The target is a RidA family protein from Pseudomonadota.

Target sequence: MSIERLAGGARGRSRATIHDGRVYTVATAPDTNQNLAGQTAQTLAALDRNLADAGTDKSRILAATVYIVDIGEKDEMDAVWCEWIGPAKNWPQRACVCTGLAGDTLVEITLVAALPD

Starting nanobody binder, numbered sequentially along the chain: EVQLVESGGGLVQPGGSLRLSCAASGRTEDVFYMGWYRQAPGKGRELVAGIGRKYGATGYADSVKGRFTISRDNAKNTLYLQMNSLRPEDTAVYYCAFIVILPGSSSAEAYVYWGQGTLVTVSS

A model of the two together, with the target as the first chain:
């Protein structure tokens, strides 16, 4: 089975890859002048677009990792995430870890989703 | 565009209560998430509490858990913060913020709108 690649704006990496019924994708906020809640909302909206362009949606996410620069702000990110992901039938496996991110980026999210059956 | 007006601030003694309101007007149909933030003199603006519009998912700063309750009335486009057991360290300007996500848009179309703030002073 070949690997499908959705192009992004960055050299050396794809916006998403698709193989064996699974979508792999990542996003950050394009406007880093916003606070963590705003950057999280932008990141999640970008992931919605990436999933839709790959032929799936957030109800089919299997796993996600959230990277934040300040672990003390995790509850702010979490409230935005929980509102976005919605009911329990949509909840993926998830980790949230503290790490440095490039520039003024406060949050980065990578995820794996299943294509529809 | 969304316009936000906070009210309910004032002077209160330690142990007292206040209820803040934030009335939203304008294009409120795409509001996704709402929050209360505060800024004490010489400090950055920090989260107090947040709530989602559709599912009502809430988050609280550790410093206010058990004392403050966020709620909303979607029909009135109004966000509330019930503040009980107030302490001098709760003294700050309190701001509401609304996050709008436009349908089918890129991530650049998620916007945060801020009110002008309401002062809460907790002092003997």
């Amino acid at each position: 089975m070949s690997i499908e690649r959705l192009a992004g704006g960055a050299r050396g990496r794809s916006r998403a890859t698709i193989h064996d019924g699974r979508v792999y994708t990542v996003a950050t906020a394009p406007d880093t002048n916003q606070n963590l809640a705003g950057q999280t909302a932008q990141t999640l909206a970008a992931l919605d677009r990436n999933l839709a362009d790959a032929g799936t949606d957030k109800s089919r996410i299997l796993a996600a990792t959230v990277y934040i620069v300040d672990i003390g702000e995790k509850d702010e990110m979490d409230a935005v995430w929980c509102e976005w992901i919605g009911p329990a039938k949509n909840w993926p496996q998830r980790a949230c870890v503290c790490t440095g991110l490039a520039g003024d980026t406060l949050v980065e999210i990578t995820l794996v989703a299943a294509l529809p059956d | 565009e969304v316009q936000l007006v906070e009210s309910g601030g004032g002077l209160v003694q330690p142990g007292g209560s206040l209820r803040l309101s934030c009335a939203a007007s304008g294009r409120t149909e795409d509001v996704f998430y709402m929050g209360w933030y505060r800024q004490a003199p010489g400090k950055g603006r920090e989260l107090v509490a947040g709530i989602g519009r559709k599912y009502g998912a809430t988050g609280y700063a550790d410093s206010v858990k058990g004392r403050f309750t966020i709620s909303r009335d979607n029909a009135k486009n109004t966000l509330y913060l019930q503040m009980n057991s107030l302490r001098p360290e709760d003294t700050a300007v309190y701001y509401c913020a609304f996050i709008v996500i436009l349908p089918g848009s890129s991530s650049a179309e998620a916007y945060v709108y801020w009110g002008q703030g309401t002062l809460v002073t907790v002092s003997s």

All structures and binding effects described here are computed predictions, and none has been measured.

Round 1. Binder F32, in CDR1, rests against target V80, E83 and W84. Does F32I improve predicted binding?

Result: No, predicted binding is far worse. The binder adopts a different pose, with I32 against target A45, A46 and R49. A smaller, branched side chain probably cannot replace the ring on the original patch.

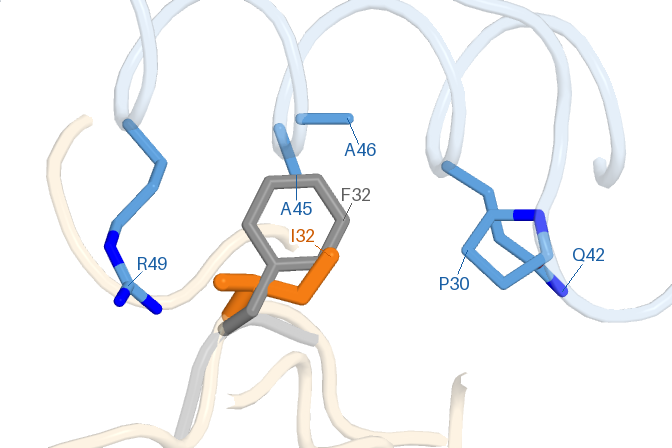
F32I near target A45, A46 and R49, with the old binder laid onto the new pose; in all close-ups the old side chain is gray, the new one orange and target residues blue. Only one of the repeated predictions is pictured each time, with dashes for its possible hydrogen bonds; the description keeps to bonds found in a majority of the models.

Round 2. What does F32Y, which adds a hydroxyl to that same ring against target V80, E83 and W84, do to predicted binding?

Result: It becomes much weaker, and no reliable pose emerges. The site may lack room or a partner for the hydroxyl. With round 1, this suggests a close fit to phenylalanine.

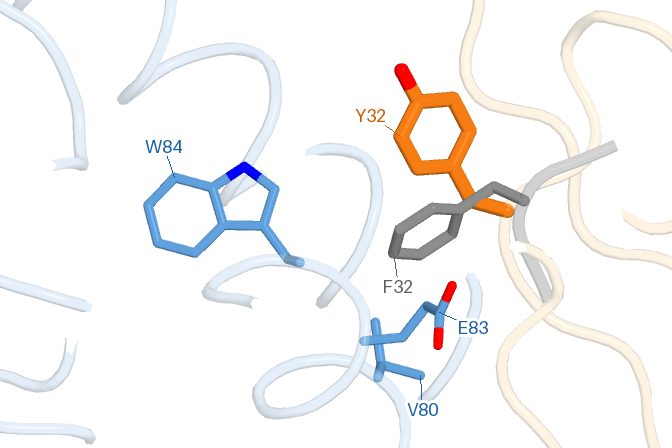
F32Y laid onto the earlier pose, with target V80, E83 and W84.

Round 3. Binder G52, in CDR2, only grazes target E83. Is predicted binding up, down or flat after G52S?

Result: Sharply down, with no dependable placement of the binder. Glycine may allow a backbone shape or tight spacing that the following residues need to reach E83.

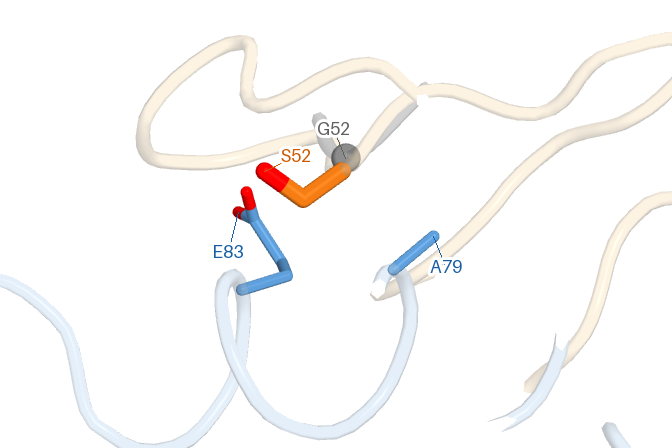
G52S laid onto the earlier pose, with target A79 and E83.

Round 4. The backbone of binder K54, in CDR2, hydrogen-bonds to target E83. Does K54L give better predicted affinity than the reference, the best design so far?

Result: No, predicted affinity is poorer. L54 keeps the backbone bond, but the pose shifts. Lysine's positive charge may suit this acidic part of the target even without a direct salt bridge.

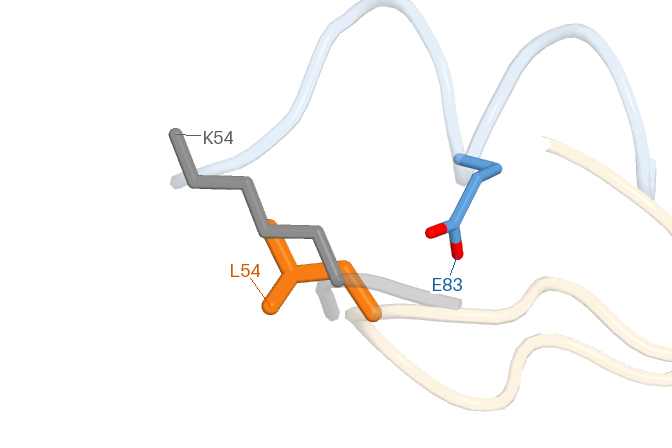
K54L beside target E83.

Round 5. Binder G59, in CDR2, lightly brushes target A79. After G59R, is the binder expected to attach better?

Result: No, it is expected to attach less well. R59 lies against target D78 and A79 and forms a salt bridge with D78. However, binder F32 and Y33 lose target V80, and binder G56 loses its backbone bond to E83. Accommodating arginine seems to cost more than the salt bridge returns.

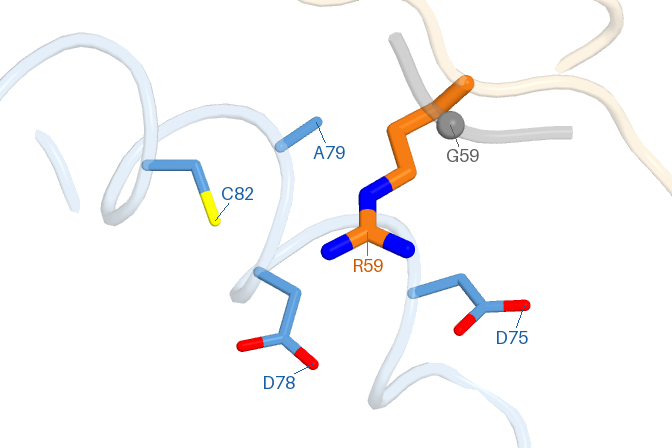
G59R with target D75, D78, A79 and C82.

Round 6. Binder V112, in CDR3, makes glancing contact with target Q34, N35 and G38. Does V112T improve predicted binding?

Result: Yes, predicted binding goes up, and the V112T design becomes the reference. T112 still only skims Q34 and G38, so the contacts do not explain the gain. Threonine keeps valine's shape while adding a hydroxyl, which may suit this polar edge.

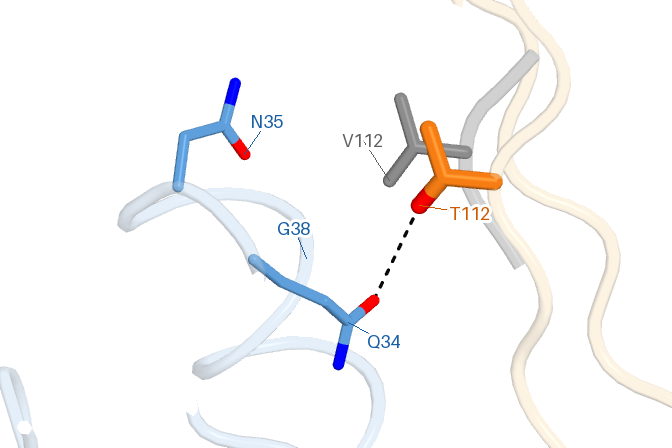
V112T with target Q34, N35 and G38.

Round 7. Binder A57, in CDR2, sits against target C82 and E83. What consequence does A57N have for predicted binding?

Result: Little or none, so alanine stays. N57 keeps touching C82 and hydrogen-bonds to its backbone, but no longer packs against E83. The gain and loss plausibly cancel.

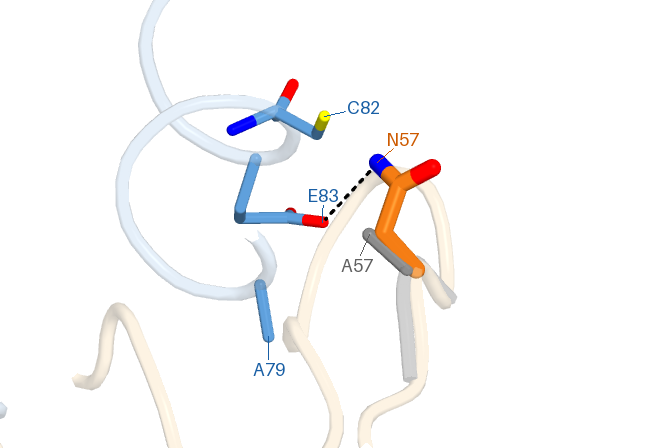
A57N with target A79, C82 and E83.

Round 8. Binder G56, in CDR2, makes a backbone hydrogen bond to target E83. Up, down or flat: where does G56R take predicted binding?

Result: Far down, and the complex cannot be modelled with confidence. Although arginine complements glutamate's charge, the loop probably needs glycine's flexibility or small size to wrap around E83.

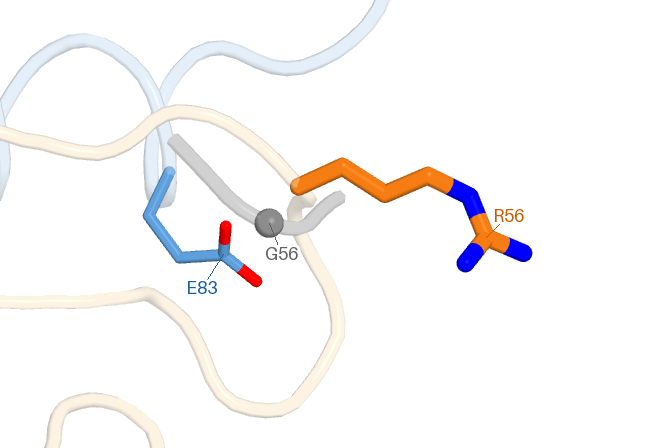
G56R laid onto the earlier pose, with target E83.

Round 9. Binder I99, in CDR3, lies on target A37 and A41. Does I99S give better predicted affinity than the reference?

Result: No, predicted affinity is much poorer, and no convincing pose is found. These helix alanines offer a nonpolar surface that short, polar serine is unlikely to cover.

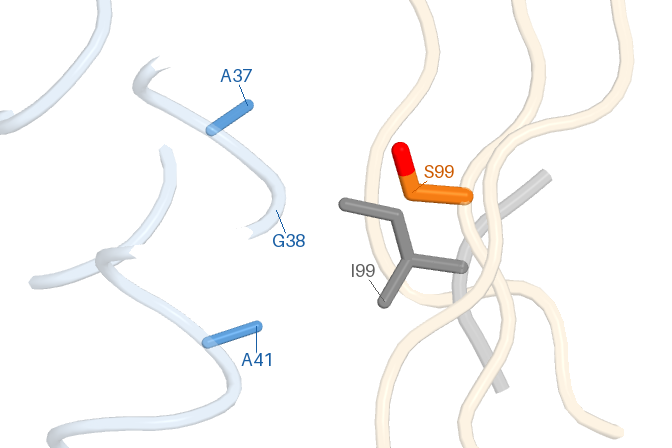
I99S with target A37, G38 and A41.

Round 10. Binder Y33, in CDR1, covers target A79 and V80. Is the binder expected to attach better after Y33I?

Result: No, less well in the prediction. I33 touches the same two residues, so the contacts alone give no explanation. A flat ring may cover this helix face more fully than a branched chain does.

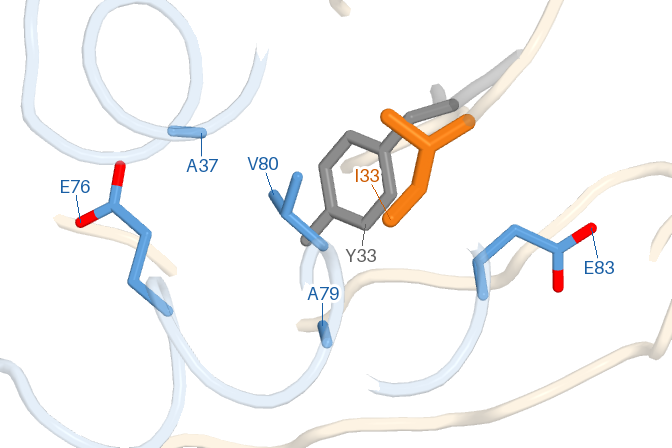
Y33I with target A37, E76, A79, V80 and E83.

Round 11. Binder K54 meets target E83 through its backbone. Does K54Y improve predicted binding?

Result: No, predicted binding drops steeply. The pose shifts, and Y54 lands on target D48 and R49. Binder F32 loses target V80, binder G56 its bond to E83, and binder A57 its contact with C82. As with leucine, removing the flexible, charged side chain appears to unsettle the binder's placement.

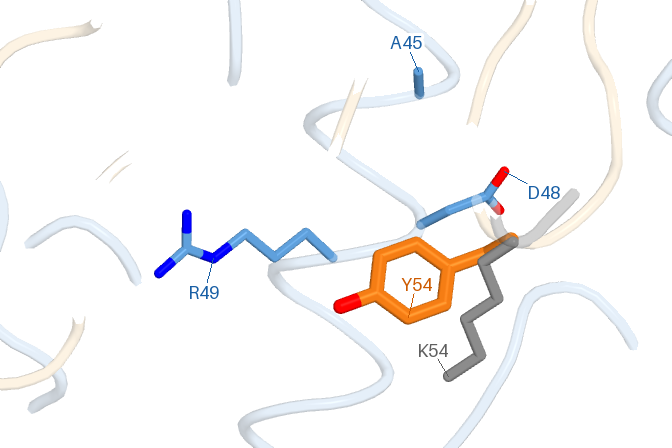
K54Y near target A45, D48 and R49, with the old binder laid onto the new pose.

Round 12. What happens to predicted binding with Y33F, which removes the hydroxyl from the binder ring lying on target A79 and V80?

Result: It becomes stronger, and Y33F/V112T is the new reference. F33 keeps both contacts, while binder F32 gains target A41 and binder A57 adds a backbone hydrogen bond to E83. Given round 10, the ring seems to be the useful part, and shedding the hydroxyl may let the binder settle closer.

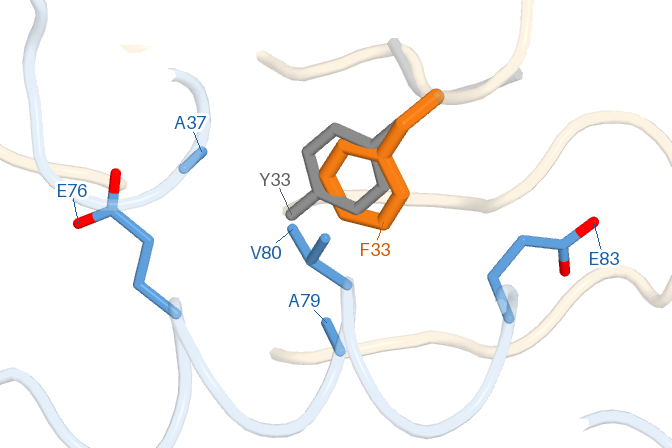
Y33F with target A37, E76, A79, V80 and E83.

Round 13. Binder A110, in CDR3, nestles against target A41 and Q42, and its backbone hydrogen-bonds to Q42. Is predicted binding up, down or flat with A110Q?

Result: Down by a large margin. Q110 hydrogen-bonds to target Q34 but gives up all of those contacts. Glutamine is probably too long to let the loop lie against the helix.

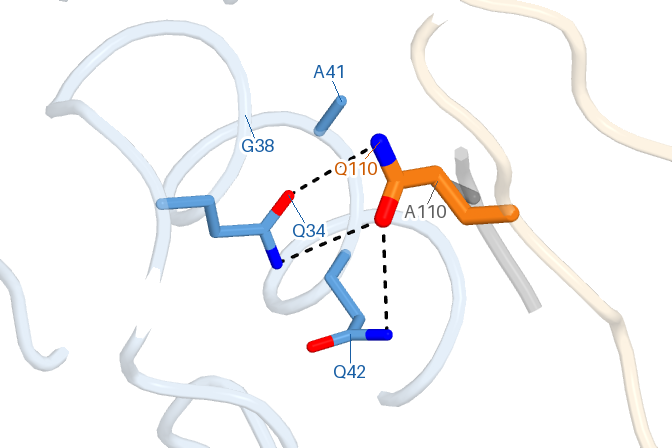
A110Q with target Q34, G38, A41 and Q42.

Round 14. Does I99V, which shortens the binder side chain resting on target A37 and A41, give better predicted affinity than the reference?

Result: No, predicted affinity is far poorer. V99 scarcely reaches A41 and loses A37, which binder F33 now touches. Since both serine and valine fall short, the position seems to need isoleucine's reach, and being nonpolar is not enough.

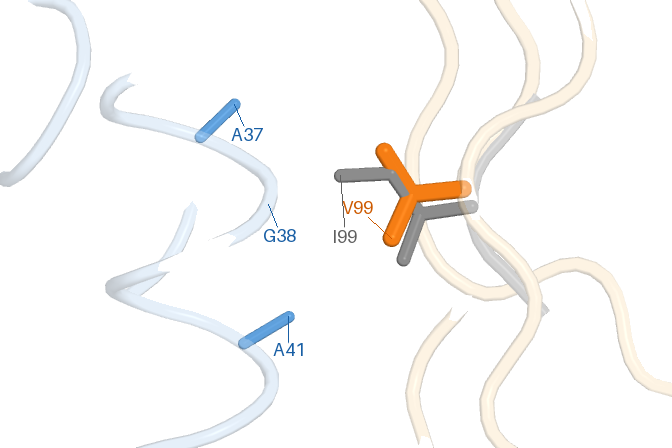
I99V with target A37, G38 and A41.

Round 15. Binder R53, in CDR2, hydrogen-bonds to target E83 through its backbone. After R53I, is the binder expected to attach better?

Result: No, it is expected to attach much less well. The backbone bond survives, but the pose shifts, binder F32 loses target A41, and the salt bridge from binder K65 to target D75 breaks. Losing the positive charge or adding a branch near the backbone could be responsible.

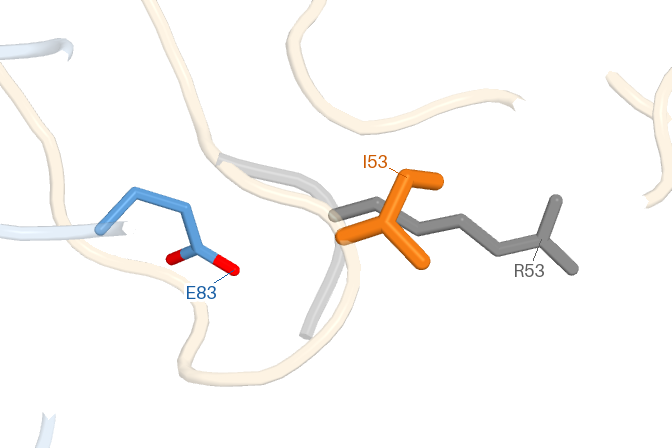
R53I beside target E83.

Round 16. Binder Y55, in CDR2, lies across target E83, G86 and P87 and makes a backbone hydrogen bond to E83. Does Y55L improve predicted binding?

Result: No, predicted binding falls. L55 keeps the bond and the contacts with E83 and G86 but misses P87, and binder A110 loses its backbone bond to target Q42. Aromatic rings often stack well on proline, which leucine probably cannot match.

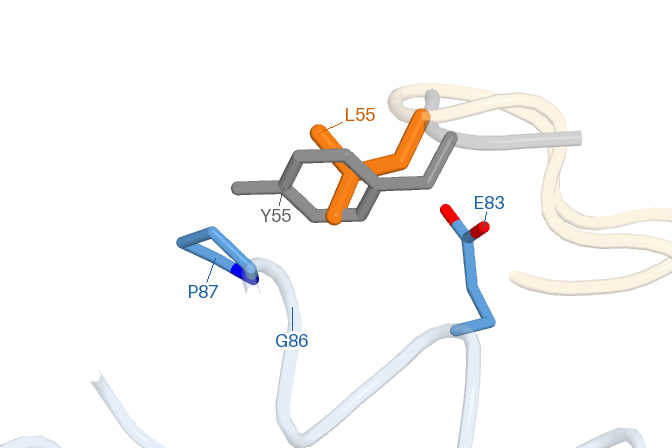
Y55L with target E83, G86 and P87.

The best design overall is Y33F/V112T, which is predicted to bind far better than the start and has a confidently modelled interface. In this final model, binder T112 hydrogen-bonds to target Q34, consistent with a polar residue suiting that edge.

Final sequence: EVQLVESGGGLVQPGGSLRLSCAASGRTEDVFFMGWYRQAPGKGRELVAGIGRKYGATGYADSVKGRFTISRDNAKNTLYLQMNSLRPEDTAVYYCAFIVILPGSSSAEAYTYWGQGTLVTVSS

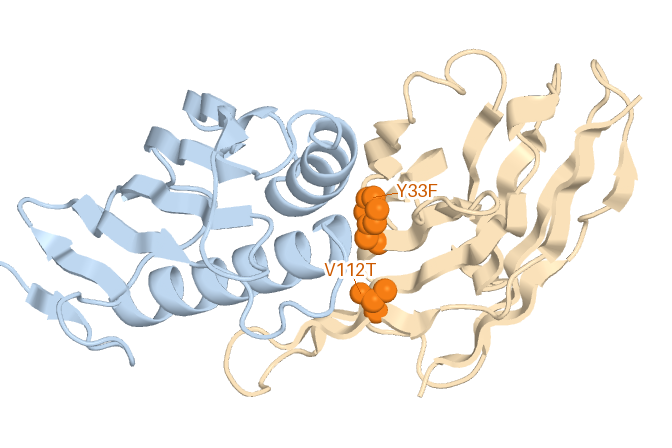
The whole final complex, with the target pale blue, the binder pale orange and the side chains of Y33F/V112T as orange spheres.

What do the predictions favor against this target? They favor close nonpolar coverage of two helices. On the binder, that means phenylalanine at 32 against target A41, V80, E83 and W84, phenylalanine at 33 over A79 and V80, and isoleucine at 99 on A37 and A41. Small alanine at binder 110 fits against A41 and Q42, and threonine is preferred to valine at 112.

The other anchor is target E83, held by backbone hydrogen bonds from binder residues 53 to 57. The predictions favor glycine at binder 52, 56 and 59, positively charged R53 and K54, and an aromatic Y55 reaching target P87, while 57 accepts alanine or asparagine. Binder Y37 and L47 against target E76, and binder K65 paired with D75, also contribute contacts but are untested.

The changes to avoid are hydroxyls on the binder rings at 32 and 33, isoleucine in place of either ring, shorter side chains at 99, hydrophobic replacements at 53 and 54, and added bulk at the CDR2 glycines or at 110. In these predictions, a new salt bridge or hydrogen bond does not pay when it displaces the surrounding fit.